Designing a minibinder against bacterial tryptophan 2,3-dioxygenase

Trp56 was the only tryptophan in the chosen site on bacterial tryptophan 2,3-dioxygenase. It lay on a largely helical surface, near a target loop bearing Phe91 and Phe92. All structures and binding outcomes described here came from computation, not measurement.

Target sequence: MRHHGVDAPNGDDDAARTARLTALASLYRDHSSPDRALLHEVCELFVDHDEAIARWRFHHTLMAAREIGTRHGTGGSLGVDYLRSTVDRRFFPELWEVRALL

Starting binder, 87 residues: SDEERAEQSKAILELLKDWIRDDPGDDDVRVRLASYRAIRAVVRKLIARARKGGHPSRAEKLVDVLAELIEDLEEEFEELLDEDDDD

The starting binder had no reliably modelled position on the target. Each step changed the binder and was compared with the parent sequence, meaning the best design up to that point.

1. Ile12Val + Leu13Phe left predicted affinity about the same. These changes in the binder's first helix shrank one hydrophobic side chain and enlarged its neighbor. Neither version docked convincingly, so no contacts could be compared, and the parent sequence stayed.

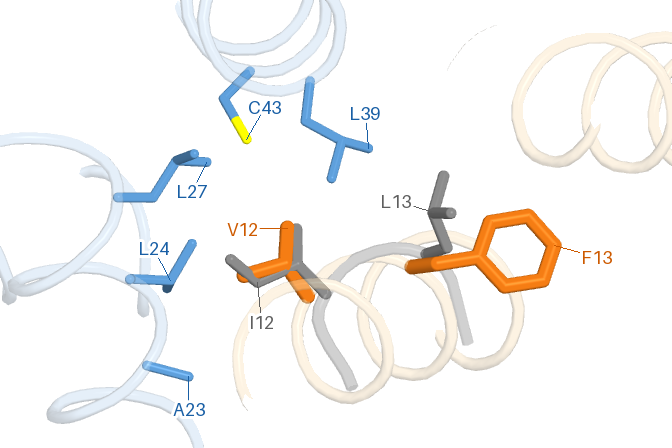
Ile12Val + Leu13Phe near target Ala23, Leu24, Leu27 and Leu39, with old side chains gray, new ones orange and target residues blue. Only one of the repeated predictions is pictured each time, with dashes for its possible hydrogen bonds; the text goes by what most predictions agree on, which may be fewer bonds.

2. Ala59Ile + Leu69Phe was computed to be roughly neutral. Extra hydrophobic bulk in the third helix still gave no dependable binding position, and both changes were dropped.

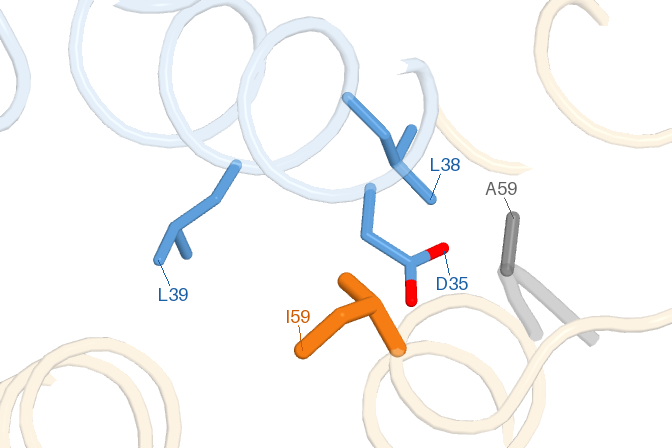
Ala59Ile near target Asp35, Leu38 and Leu39, with the old binder laid onto the new pose.

3. With Val65Glu + Asp72Arg, predicted affinity was higher, and the pair was kept. The binder now had a defined position, yet neither new third-helix residue touched the target consistently. Direct contacts did not explain the gain, though the altered charges may have influenced which face the binder presented.

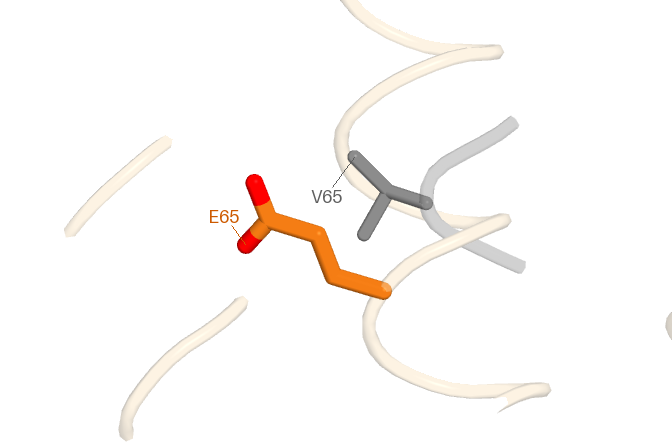
Val65Glu, with no target residue close enough to draw.

4. Leu15Met was computed to be favorable and entered the parent sequence. Both side chains lay against target Arg20 and Leu24 from the first helix. Unbranched, flexible methionine may have fitted better between the leucine and the aliphatic stem of the arginine.

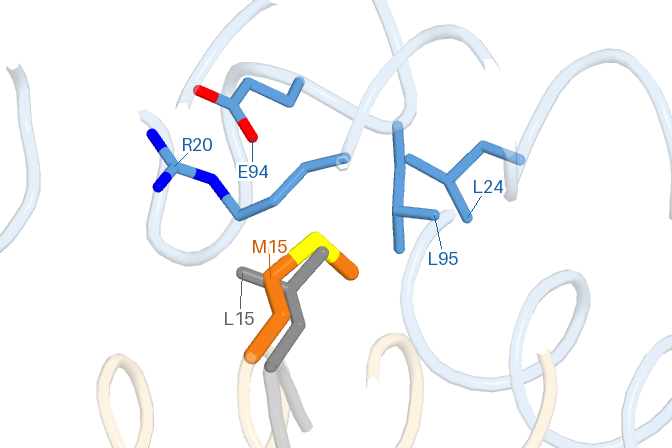
Leu15Met with target Arg20, Leu24, Glu94 and Leu95.

5. Predicted affinity was lower for Ile12Leu, which was discarded. The binder's Ile12 had nestled against target Ala23, Leu24 and Leu27, whereas the leucine variant could not be placed reliably. Since the two are isomers, this hydrophobic patch appeared sensitive to where the side chain branched.

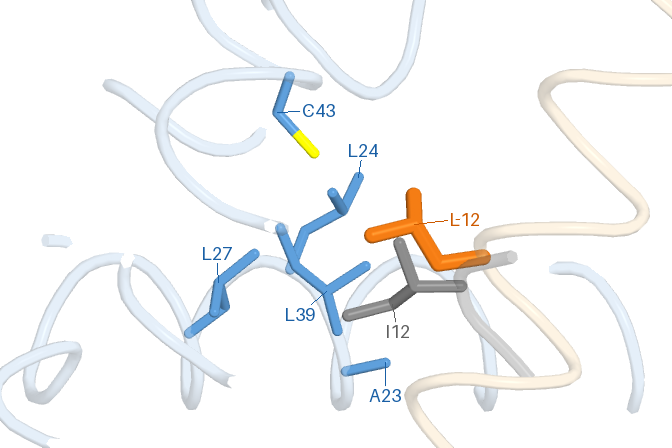
Ile12Leu with target Ala23, Leu24, Leu27, Leu39 and Cys43.

6. Gln8Ala was computed to be unfavorable, so glutamine stayed. In the first helix it had touched target Ala23 and hydrogen-bonded to target Ser26 and Arg36. Alanine kept only the Ala23 contact. The binder's Arg5 also moved away from the like charge of target Arg36, but any relief seemingly failed to offset the lost bonds.

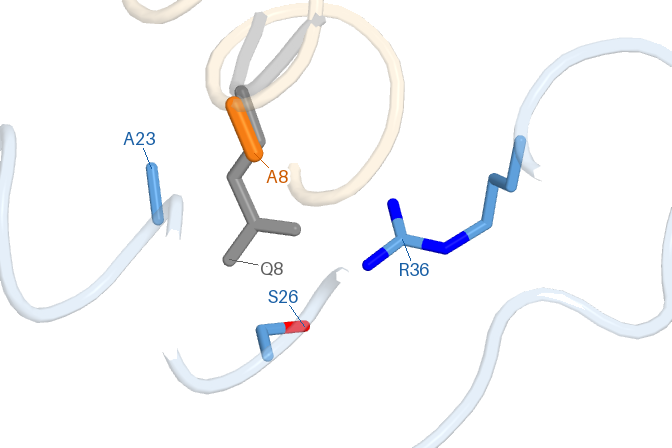
Gln8Ala with target Ala23, Ser26 and Arg36.

7. Ala11Arg + Ile39Met gave higher predicted affinity, and both were carried forward. Arg11 grazed target Ala19 and Ala23, where alanine had made no lasting contact. In the second helix, Met39 kept isoleucine's contacts with target Phe46 and His49 and also reached Phe91 and Phe92. The binder's Ser35, Val43 and Leu46 gained packing on target Phe91, Phe46 and Leu45, respectively. Methionine suits aromatic surroundings, but neither change was tested alone.

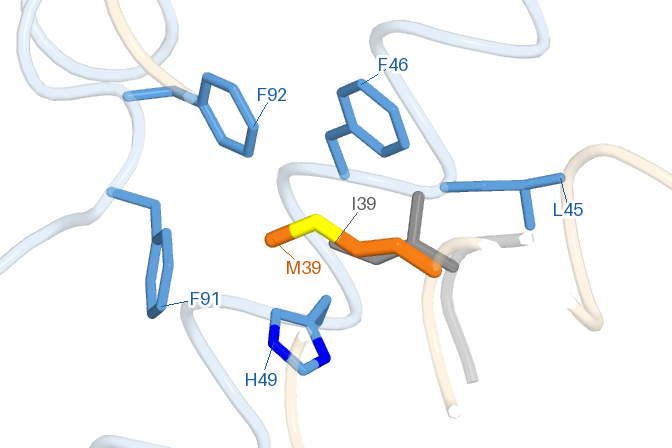
Ile39Met with target Leu45, Phe46, His49, Phe91 and Phe92.

8. Asp18Gly was computed to be favorable and was adopted. Aspartate at this first-helix position had no stable partner. Glycine brushed target Pro9 and Asn10, and the binder's Met15 gained a backbone hydrogen bond to that asparagine. Removing the side chain may have let the target's N-terminal segment approach.

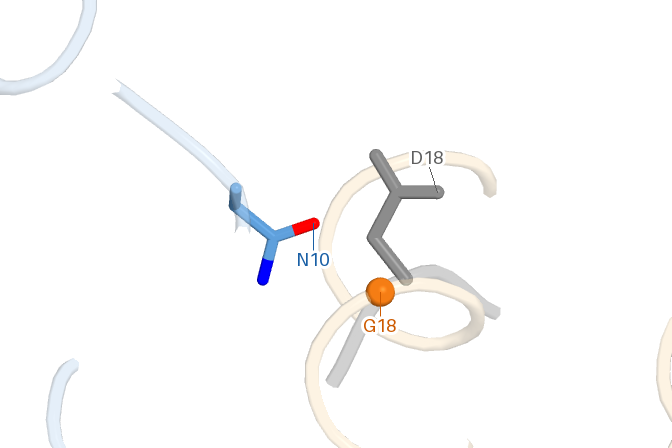
Asp18Gly with target Asn10.

9. For Arg11Tyr + Ile12Phe, predicted affinity was lower, and the parent sequence stood. Arg11 had by now settled against target Ala19 and Arg20, while tyrosine met Pro9 and Ala23 instead. Phe12 kept isoleucine's partners, target Ala23, Leu24, Leu27 and Leu39. Contacts formed elsewhere, but the binder's Arg5 lost its salt bridge to target Asp30 and its packing on Arg36. The two rings may have displaced the helix, though neither could be blamed individually.

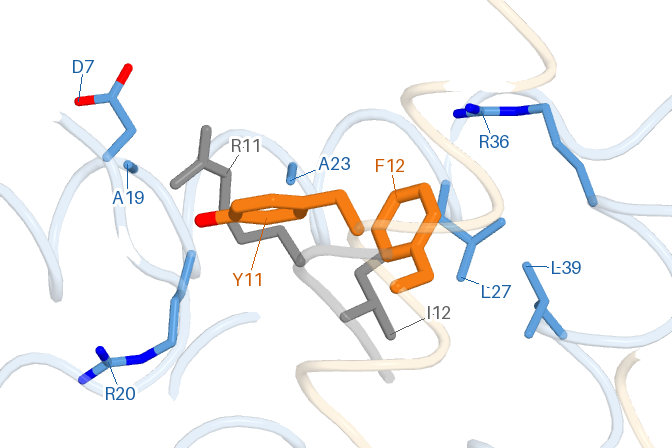
Arg11Tyr + Ile12Phe with target residues including Ala19, Arg20, Ala23, Leu27 and Leu39.

10. Val31Ile was computed to be unfavorable and was set aside. Valine, in the second helix, rested on target Trp56, and isoleucine reached Arg57 as well. The added contact did not account for the loss, unless the extra methylene crowded this spot.

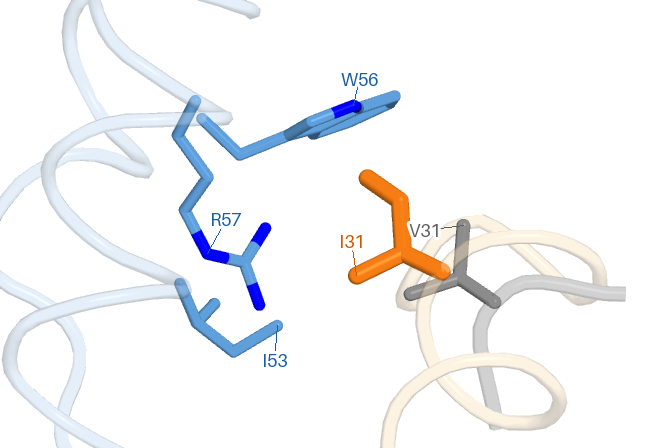
Val31Ile with target Ile53, Trp56 and Arg57.

11. Predicted affinity was much lower with Val43Lys, so valine remained. It had packed against target Phe46 from the second helix, but lysine found no steady partner and the binder shifted. Despite new contacts elsewhere, the binder's Leu16 left target Phe92, Met15 lost its bond to target Asn10, and the salt bridge to target Arg57 passed from Asp27 to Asp26. A charge was probably poorly tolerated beside the aromatic cluster.

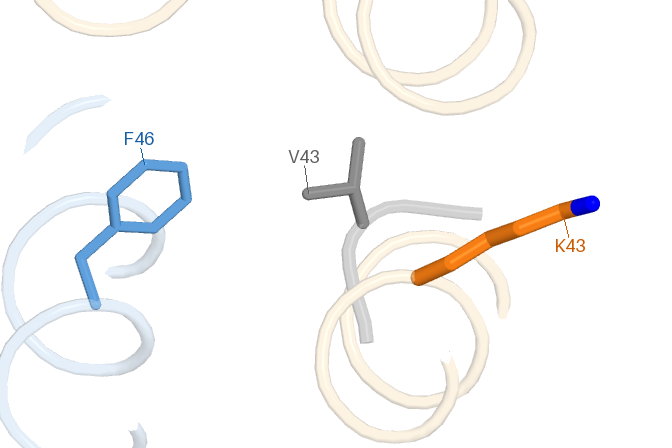
Val43Lys with target Phe46.

12. Met15Leu + Gly18Asp was computed to be strongly unfavorable and was not kept. Leucine retained target Arg20 but lost methionine's packing on Leu24 and its backbone bond to Asn10. Aspartate gave up glycine's light contact with target Pro9 and Asn10, and the binder's Arg11 left target Ala19 and Arg20. Undoing steps 4 and 8 together thus supported their individual results.

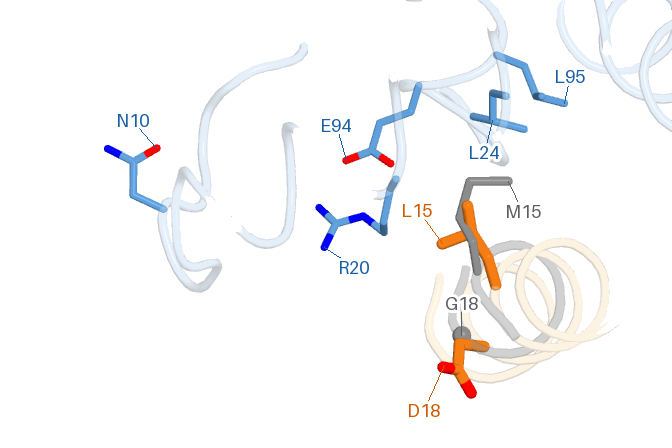
Met15Leu + Gly18Asp with target Asn10, Arg20, Leu24, Glu94 and Leu95.

13. Asp26Gln gave lower predicted affinity and was rejected. Aspartate, in the loop after the first helix, had only skimmed target Tyr82 and Arg89, and glutamine made no consistent contact. Its negative charge may have helped near the target's arginines.

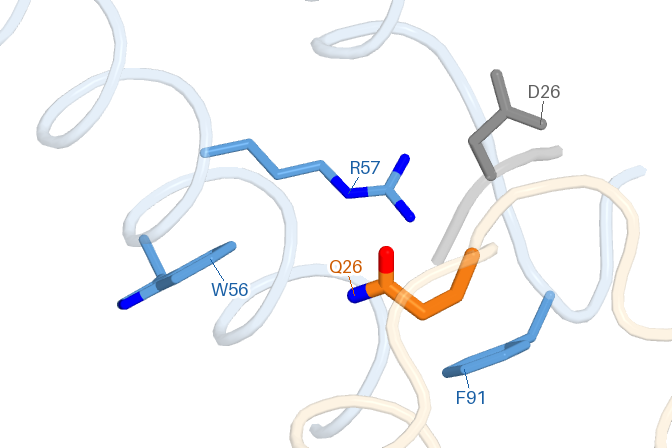
Asp26Gln near target Trp56, Arg57 and Phe91, with the old binder laid onto the new pose.

14. After Tyr36Asn, predicted affinity was far lower, and tyrosine was retained. This second-helix ring had made only glancing contact with target Phe91, which asparagine lacked. However, the binder's Met39 also lost Phe91, and Gln8 and Met15 lost hydrogen bonds to target Arg36 and Asn10. Such scattered effects suggested that tyrosine helped hold the binder's helices in place.

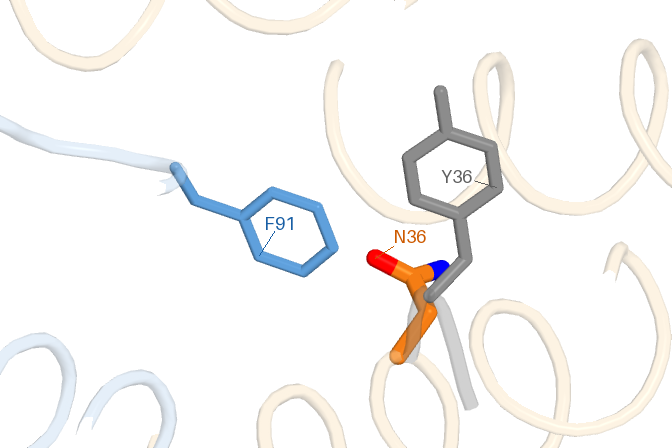
Tyr36Asn with target Phe91.

15. Trp19Asn + Ala59Ser was computed to be favorable and became the parent sequence. Trp19, in the first helix, had spread across target Pro9, Asn10, Phe92, Pro93 and Glu94. The smaller asparagine lay against target Phe91 and Phe92 and hydrogen-bonded to Glu94. In the third helix, Ser59 kept alanine's contact with target Asp35 and added a hydrogen bond to its backbone. The binder's Met15 and Pro24 gained packing, although bonds to target Asn10, Arg36 and Arg89 disappeared. Either new polar group, or both, could have supplied the benefit.

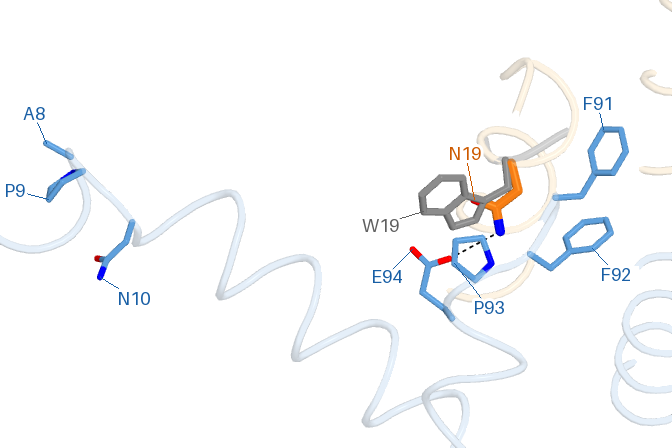
Trp19Asn with target residues including Pro9, Asn10, Phe91, Phe92 and Glu94.

16. Lys17Met made little difference to predicted affinity, and lysine stayed. Neither side chain engaged the target from this first-helix position. The binder's Asp26 and Asp27 gained bonds to target Tyr82 and Arg89, without evident benefit.

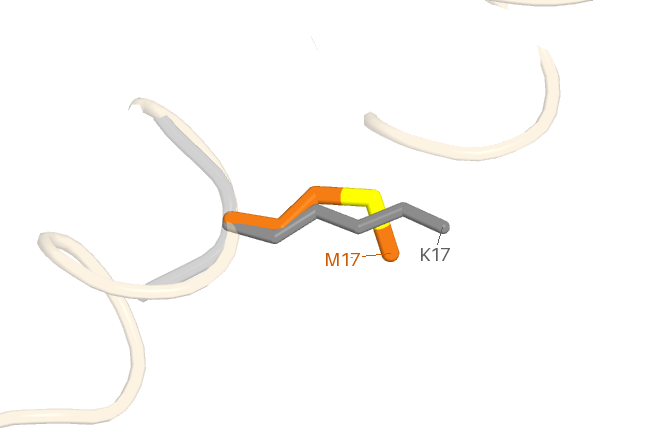
Lys17Met, with no target residue close enough to draw.

The best design came from step 15 and carried Val65Glu + Asp72Arg + Leu15Met + Ala11Arg + Ile39Met + Asp18Gly + Trp19Asn + Ala59Ser. Its predicted affinity was far higher than at the start, and its interface was modelled with confidence.

Final binder: SDEERAEQSKRILEMLKGNIRDDPGDDDVRVRLASYRAMRAVVRKLIARARKGGHPSRSEKLVDELAELIERLEEEFEELLDEDDDD

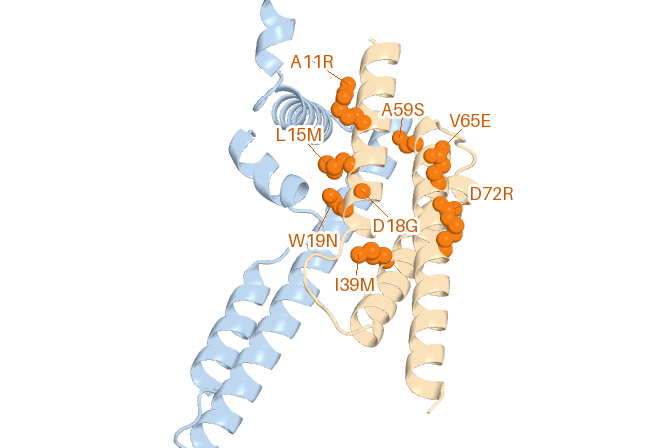
The final complex, with the target pale blue, the binder pale orange and side chains that differ from the start as orange spheres.

Overall, the predictions favored well-fitted hydrophobic side chains at the center. The binder's Leu16, Ile20, Met39, Val43 and Leu66 surrounded target Phe46, with the first three also reaching Phe92. Ile12 and Met15 covered the patch around target Leu24, Val31 rested on target Trp56, and Leu46 and Val63 met target Val42.

At the edges, the favored design used polar partners: binder Gln8 for target Ser26, Asn19 for Glu94, Asp27 for Arg57, Ser35 for His49, Arg49 for Glu41, and Arg58 and Ser59 for Asp35. Many of these were never varied, so their individual worth remained untested.

The predictions also favored keeping the binder's Gly18, Asp26 and Tyr36, despite their sparse contacts. They argued against leucine at binder position 12, paired aromatics at 11 and 12, alanine at 8, extra bulk at 31 and, especially, lysine at 43 or asparagine at 36.